Substitutions in a nanobody designed against a Nitrospirota tetratricopeptide repeat protein

The starting design was a 121-residue nanobody (VHH) modelled against the N-terminal helices of a tetratricopeptide repeat protein from Nitrospirota. All structures and binding effects described here were computed, and none should be taken as an experimental result. Residues are numbered sequentially along each chain, not by an antibody scheme.

Target sequence: MPNPRIEPLKKVLAIDPNDDVAWFGLGKAYMDDGNFEEAAKSLRQCVTVKPTYSAAYFALAQSLQKLNRLDECRTVCATGIDVSTKNGDAMVTKNLETLKLALGS

Starting design: QVQLVESGGGLVQAGGSLRLSCAASGFTSRDIFIHWYRQAPGKEREWVAAILIYRGFTHYADSVKGRFTISRDNAKNTVYLQMNSLKPEDTAVYYCNVQSIFSSSDDPSYWGQGTQVTVSS

Predicted structure:
Amino acid sequence: MPNPRIEPLKKVLAIDPNDDVAWFGLGKAYMDDGNFEEAAKSLRQCVTVKPTYSAAYFALAQSLQKLNRLDECRTVCATGIDVSTKNGDAMVTKNLETLKLALGS
Amino acid sequence: QVQLVESGGGLVQAGGSLRLSCAASGFTSRDIFIHWYRQAPGKEREWVAAILIYRGFTHYADSVKGRFTISRDNAKNTVYLQMNSLKPEDTAVYYCNVQSIFSSSDDPSYWGQGTQVTVSS
């Protein structure tokens, strides 16, 4: 059974494509299904409509890592660390730093 | 904290109707899904229906579409599952589950105790 969150979230976004919460939820639902390509697309939309969405940078970085799109993943980690630090989201900052270190170079 | 209480189950003849309730308390945000799942003896838990609270959007499993309707009463923080045209194969324990839009599959799941629905022929 496909993730039951996907279809209701798509309906929200068809009506309001600027709903950052719905983009984030859709991305998380695609990650749960292992569909990291669609997850990355959704999470990129999330940070496009709300550039200060700390948690979305981490989820996007995780999805890019799964897709082996490592240069993009490093860029997203760098941006996400800056955003999450400014927001005081220490756990997100730590998670992004850990992921960045795991990528090497 | 968050509590989920299902009610409204019972014994009903095939073709009959029941309305299940899921009372959800302890939430401060409408950025949540409320799901209904069911589990028949010896089977895996099966997803039935979902509602996205802040927008009211709904989605149904094919096996119940057209027969079941999920709805909400925001004043009571309660979600209902109206089950019409019940069949013996709808016999199961029905559970509601709350899921934040922000959660991942790694987050803990919160389930109620469930309510038994038995449909006799």

In CDR1, F33 rested on target R5, P8 and L9, while H35 and framework W47 met target P4. In CDR2, F57 covered target P8, K11, V12 and I15, with H59 against target E7 and P8. Binder Y54 formed a hydrogen bond, and R55 a salt bridge, with target D19. In CDR3, Q99 lay against target R5, F102 against target V21 and F24, and S105 was hydrogen-bonded to target D32.

In the F102L variant, predicted recognition of the target was intact. The smaller CDR3 side chain kept target F24 but lost V21, while binder I101 gained contact with target L9. An aromatic ring seemed dispensable here. The starting design remained the running best.

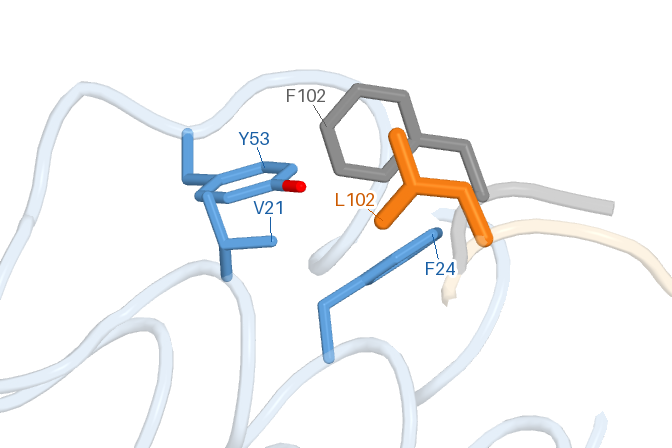
F102L is shown near target V21, F24 and Y53, with the old side chain in gray, the new one in orange and target residues in blue. The close-ups each come from a single predicted structure, whose polar contacts are dashed; some don't hold up in repeat predictions, and the text doesn't count them.

The CDR3 pair S100T and I101F was predicted to underperform the running best by a wide margin. S100 had only grazed target R5, and I101 had grazed target R5, V21 and G25. The variant could not be placed reliably. Added bulk may have crowded the loop, although neither substitution was tested alone.

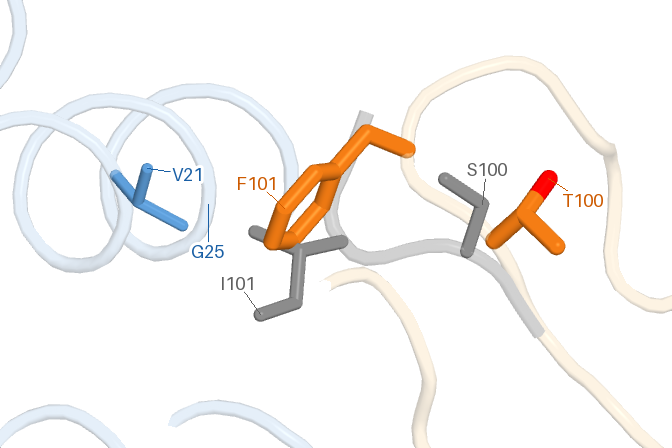
S100T and I101F are shown near target V21 and G25, with the designs superimposed.

With D31N in CDR1 and R55I in CDR2, modelled binding appeared greatly diminished, and no dependable pose emerged. D31 had scarcely reached target V21, whereas R55 had lain on target V12 and paired with D19. Isoleucine cannot form that salt bridge, a plausible cause that could not be separated from the effect of D31N.

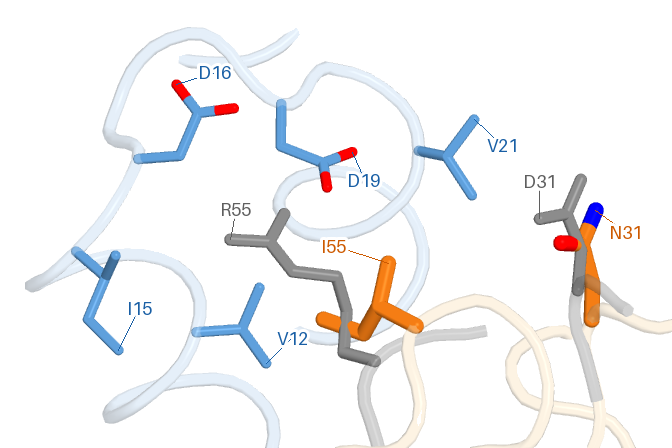
D31N and R55I are shown with target V12, I15, D16, D19 and V21.

The variant combining I101V and S105P in CDR3 was predicted to bind more tightly than the running best. Where I101 had made only glancing contacts, V101 formed a backbone hydrogen bond to target R5, and binder S103 also gained a hydrogen bond to R5. P105 rested against target D32 in place of the serine's hydrogen bonds. A smaller side chain and a stiffer loop may together have seated CDR3 better. Both substitutions were carried forward in the new running best.

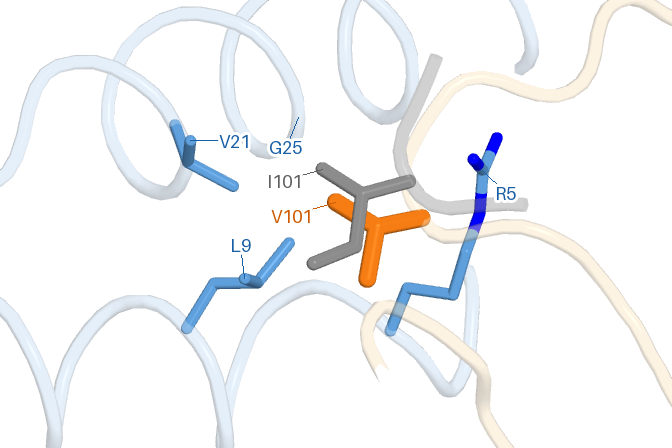
I101V is shown with target R5, L9, V21 and G25.

With Y54N, affinity was expected to fall. The CDR2 tyrosine had been hydrogen-bonded to target D19, but asparagine made no lasting contact. Although also a hydrogen-bond donor, it was probably too short to reach.

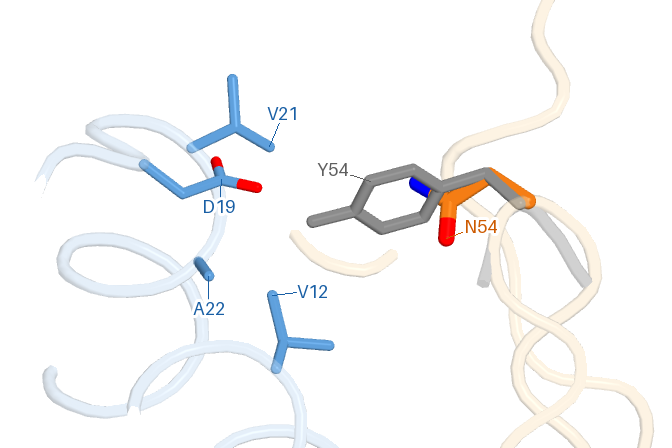
Y54N is shown with target V12, D19, V21 and A22.

After F57Y, the modelled interface was plausibly less stable. Tyrosine covered target P8, K11, V12 and I15 just as phenylalanine had, so the contacts did not explain the decline. A hydroxyl may be costly on this largely nonpolar stretch of helix.

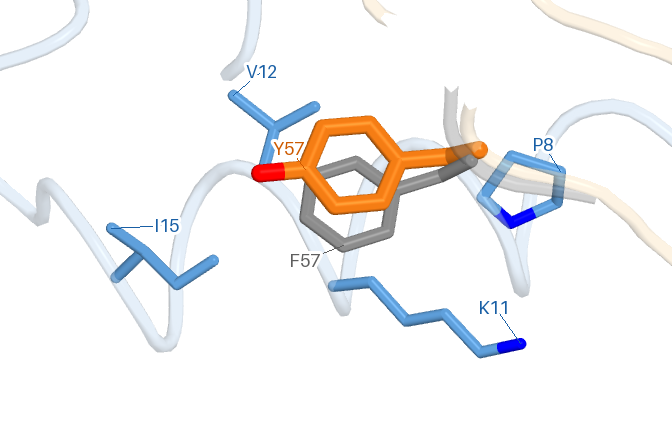
F57Y is shown with target P8, K11, V12 and I15.

In the F102Q variant, predicted recognition was essentially unchanged. Glutamine kept target F24, gave up V21 and formed a hydrogen bond to target Y53. Binder D31 and V101 gained contact with target V21 and L9, respectively. Meanwhile, Y54 lost its bond to target D19, and R55 lost a salt bridge it made to target D16 in the running best. Gains and losses apparently balanced, and F102 was retained.

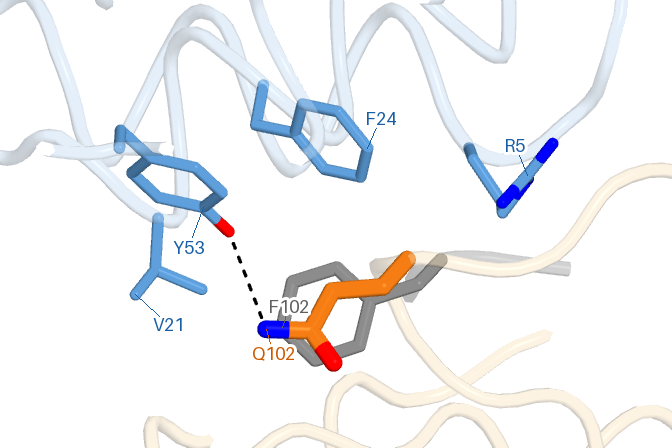
F102Q is shown with target R5, V21, F24 and Y53.

S103A, in CDR3, outperformed the running best in the prediction and was carried forward. Serine had bonded to target R5 through both backbone and side chain, and alanine kept only the backbone bond. The contacts alone did not account for the gain, but the hydroxyl may have contributed less than it cost to strip of water.

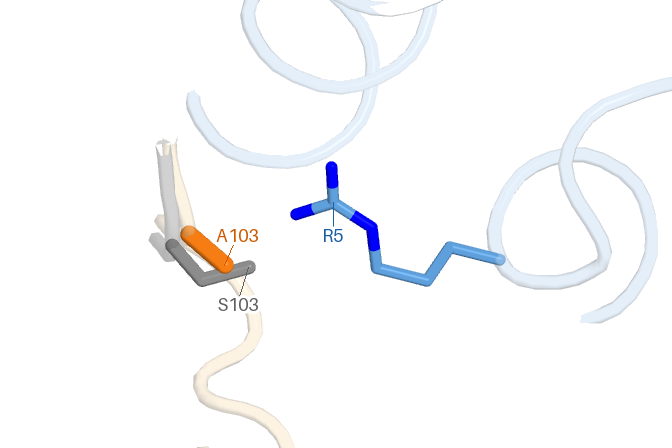
S103A is shown with target R5.

In the presence of G56D, computed binding appeared enhanced, and this variant became the running best. Neither residue at this CDR2 position made steady contact with the target. Nearby, Y54 gained a hydrogen bond to the backbone of target A22, and H59 gained contact with target K11. Binder T58 lost its backbone bond to K11, and framework K65 came close to that like-charged residue. The benefit was presumably indirect, perhaps because replacing a flexible glycine adjusted the loop.

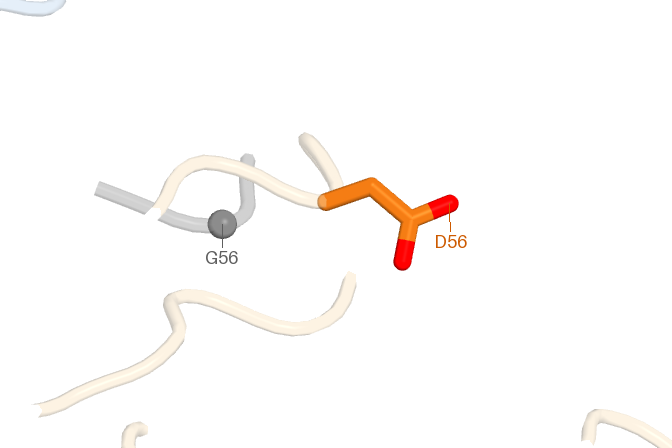
G56D is shown, with no target residue close enough to be drawn.

The L52P variant was predicted to bind far more loosely than the running best. The CDR2 leucine had only brushed target L9 and V12, yet the proline variant had no reliable pose. Proline removes a backbone NH and restricts the chain, so it may have distorted the loop bearing Y54, R55 and F57.

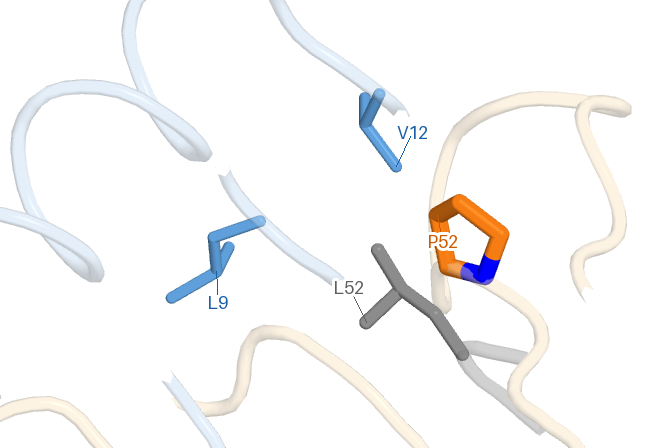
L52P is shown with target L9 and V12.

With R55M, affinity was expected to drop sharply. Arginine had lain on target V12 while forming salt bridges with target D16 and D19. The variant adopted a different pose, with methionine against target Q65 and A102. Since methionine offers length without charge, the result suggested that pairing with these aspartates helped to locate the binder.

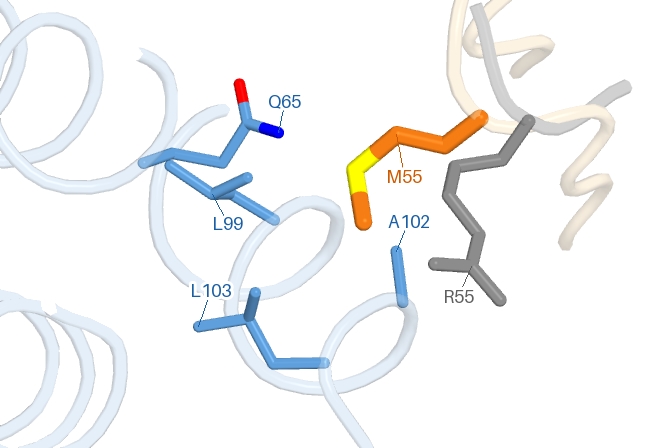
R55M is shown with target Q65, L99, A102 and L103, with the designs superimposed.

After F57I, the modelled interface was about as stable as before. Isoleucine retained target P8, K11 and V12 but not I15. Binder T58 regained its backbone bond to target K11, while H59 and K65 no longer approached that lysine. Nonpolar character seemed to matter more than aromaticity. The running best kept F57.

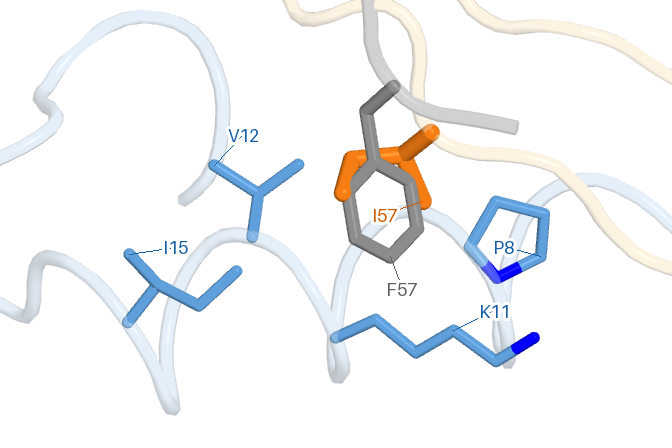
F57I is shown with target P8, K11, V12 and I15.

In the F57H variant, predicted recognition was much poorer, and no convincing pose was found. The polar imidazole was probably a poor substitute for phenylalanine over target P8, K11, V12 and I15, consistent with the milder penalty for tyrosine and the tolerance of isoleucine.

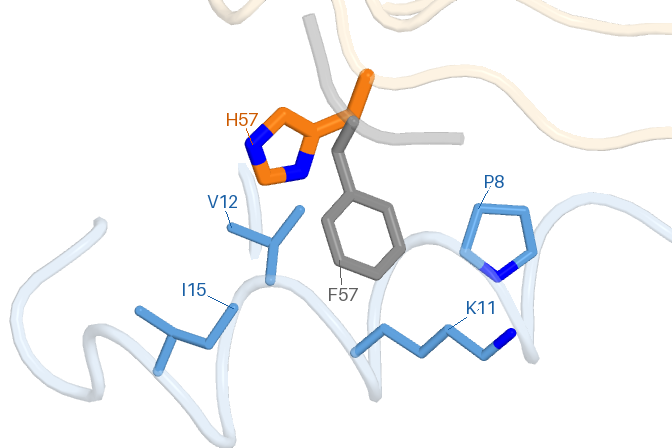
F57H is shown with target P8, K11, V12 and I15.

Together, F57Y and F102L were predicted to fall far short of the running best. The phenylalanines had covered the target's P8 to I15 stretch and its V21 and F24, respectively, and the variant could not be positioned with confidence. In earlier backgrounds, F57Y alone had been unfavorable and F102L neutral, so altering both hydrophobic contacts may have compounded the cost.

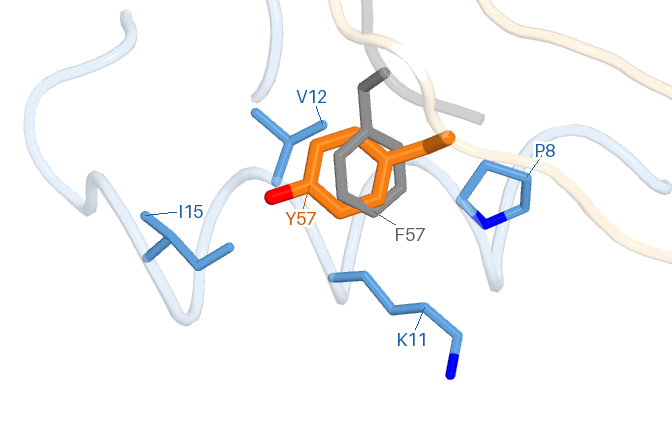
F57Y is shown with target P8, K11, V12 and I15.

With Y54I and F102Y, modelled binding appeared strongly diminished. Y54 had lain against target D19 and V21 and bonded to D19 and the A22 backbone, whereas isoleucine made no steady contact. Y102 still met target V21 and F24. The pose shifted, separating binder R55 from target D16, and H59 and K65 from target K11. The lost Y54 contacts were the likelier cause, but a contribution from F102Y could not be excluded.

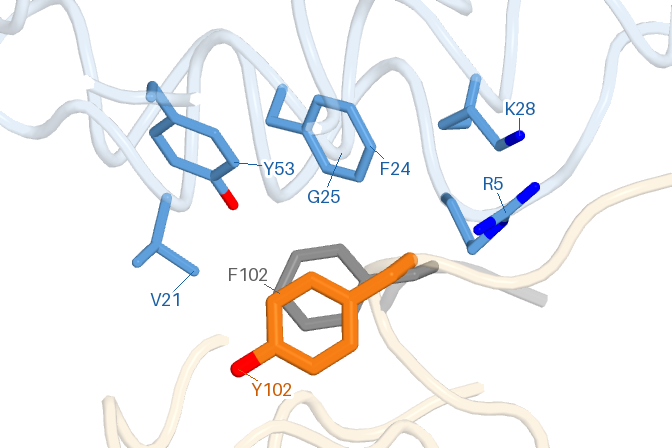
F102Y is shown with target R5, V21, F24, G25, K28 and Y53.

The S104R variant was predicted to be a far looser binder than the running best. The CDR3 serine had been hydrogen-bonded to target K28, and with arginine no reliable pose was obtained. A large cation beside that lysine could have caused both crowding and repulsion, despite the nearby target D32.

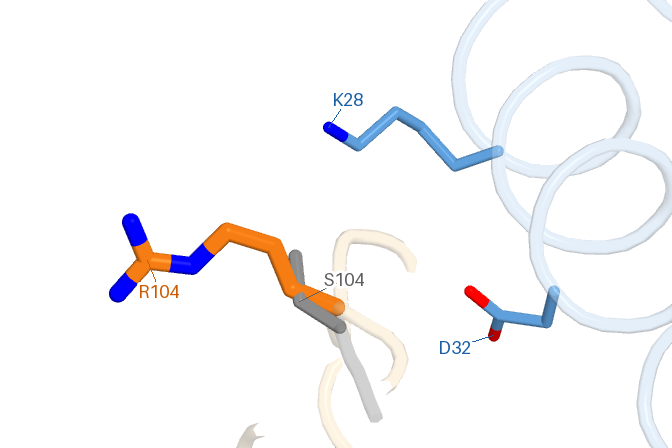
S104R is shown with target K28 and D32.

With L52P and F57Y combined, affinity was expected to fall steeply. No trustworthy pose replaced the light contact of L52 with target L9 and V12 or the broad contact of F57 along the same helix. Each substitution had been unfavorable alone, and L52P had sufficed for a loss of this size.

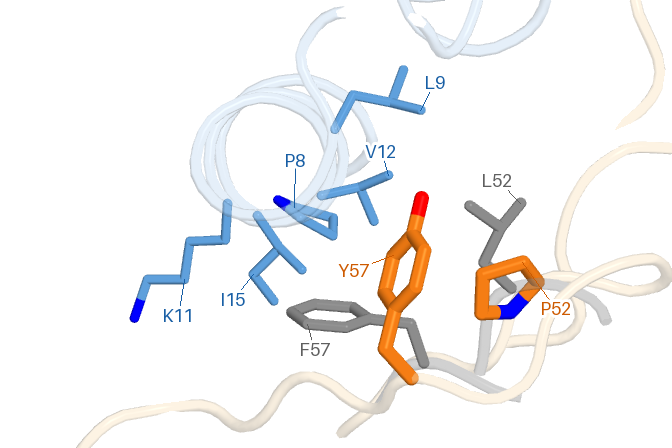
L52P and F57Y are shown with target P8, L9, K11, V12 and I15, with the designs superimposed.

After Y54W, the modelled interface was plausibly much less stable, with no well-defined pose. Tryptophan is aromatic but larger than tyrosine and lacks its hydroxyl. Taken with the asparagine and isoleucine variants, this suggested that the site beside target D19, V21 and A22 suited tyrosine's particular shape and polar tip.

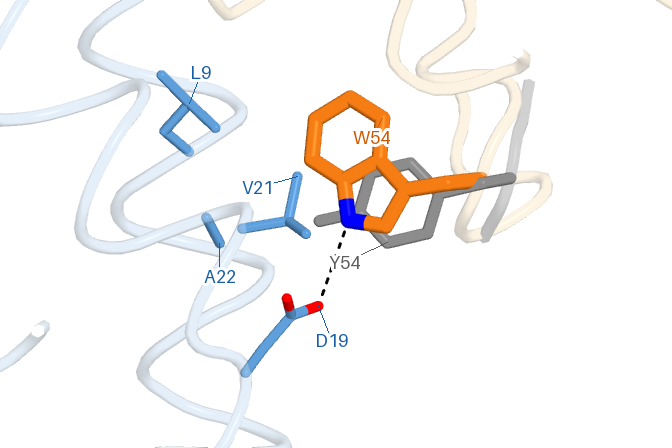
Y54W is shown with target L9, D19, V21 and A22.

In the F33W variant, predicted recognition was far poorer. The CDR1 phenylalanine had rested on target R5, P8 and L9, whereas tryptophan met target V21 in a different pose. The larger ring probably did not fit the original site.

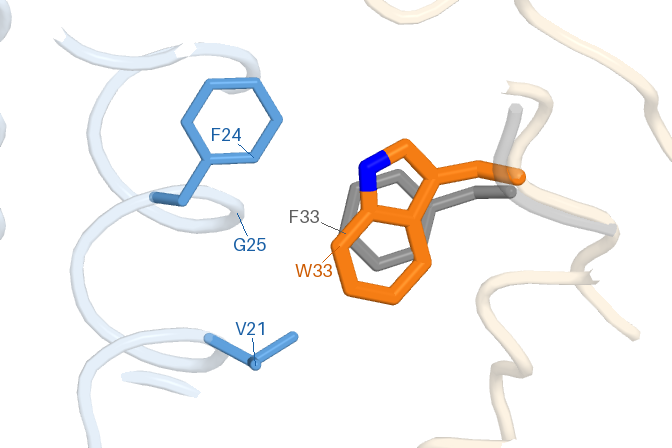
F33W is shown with target V21, F24 and G25, with the designs superimposed.

The best design overall carried G56D, I101V, S103A and S105P. It had a confidently modelled interface and was predicted to bind far better than the starting design.

Final design: QVQLVESGGGLVQAGGSLRLSCAASGFTSRDIFIHWYRQAPGKEREWVAAILIYRDFTHYADSVKGRFTISRDNAKNTVYLQMNSLKPEDTAVYYCNVQSVFASPDDPSYWGQGTQVTVSS

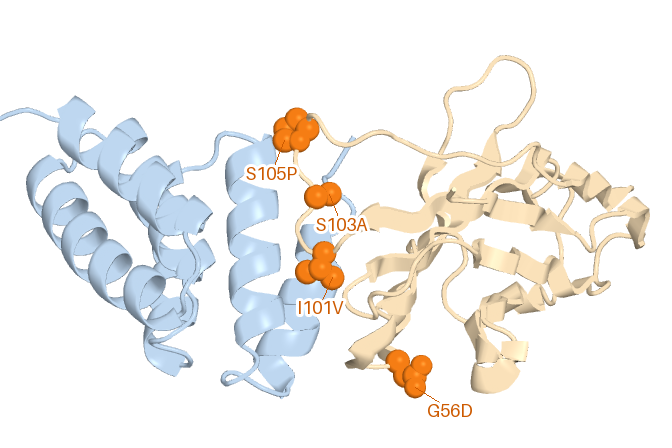
The whole final complex is shown with the target in pale blue, the binder in pale orange and the side chains that differ from the start as orange spheres.

Overall, the predictions favored nonpolar coverage of the target's first helix, with phenylalanine at binder position 33 over target R5, P8 and L9, and phenylalanine or isoleucine at 57 over target P8, K11 and V12. At the adjoining acidic loop, they favored Y54 against target D19, V21 and A22, and R55 paired with target D16 and D19, with aspartate preferred to glycine at binder position 56. In CDR3, they favored small residues at 101 and 103 with backbones bonded to target R5, serine at 104 beside target K28, and proline at 105 beside target D32, although V101 and P105 were only tested together. Position 102, on target F24, was more permissive and accepted leucine or glutamine. The predictions argued against tryptophan at 33, proline at 52, the replacements tried for Y54, loss of the charge at 55, polar rings at 57, added bulk across 100 and 101 together, and arginine at 104.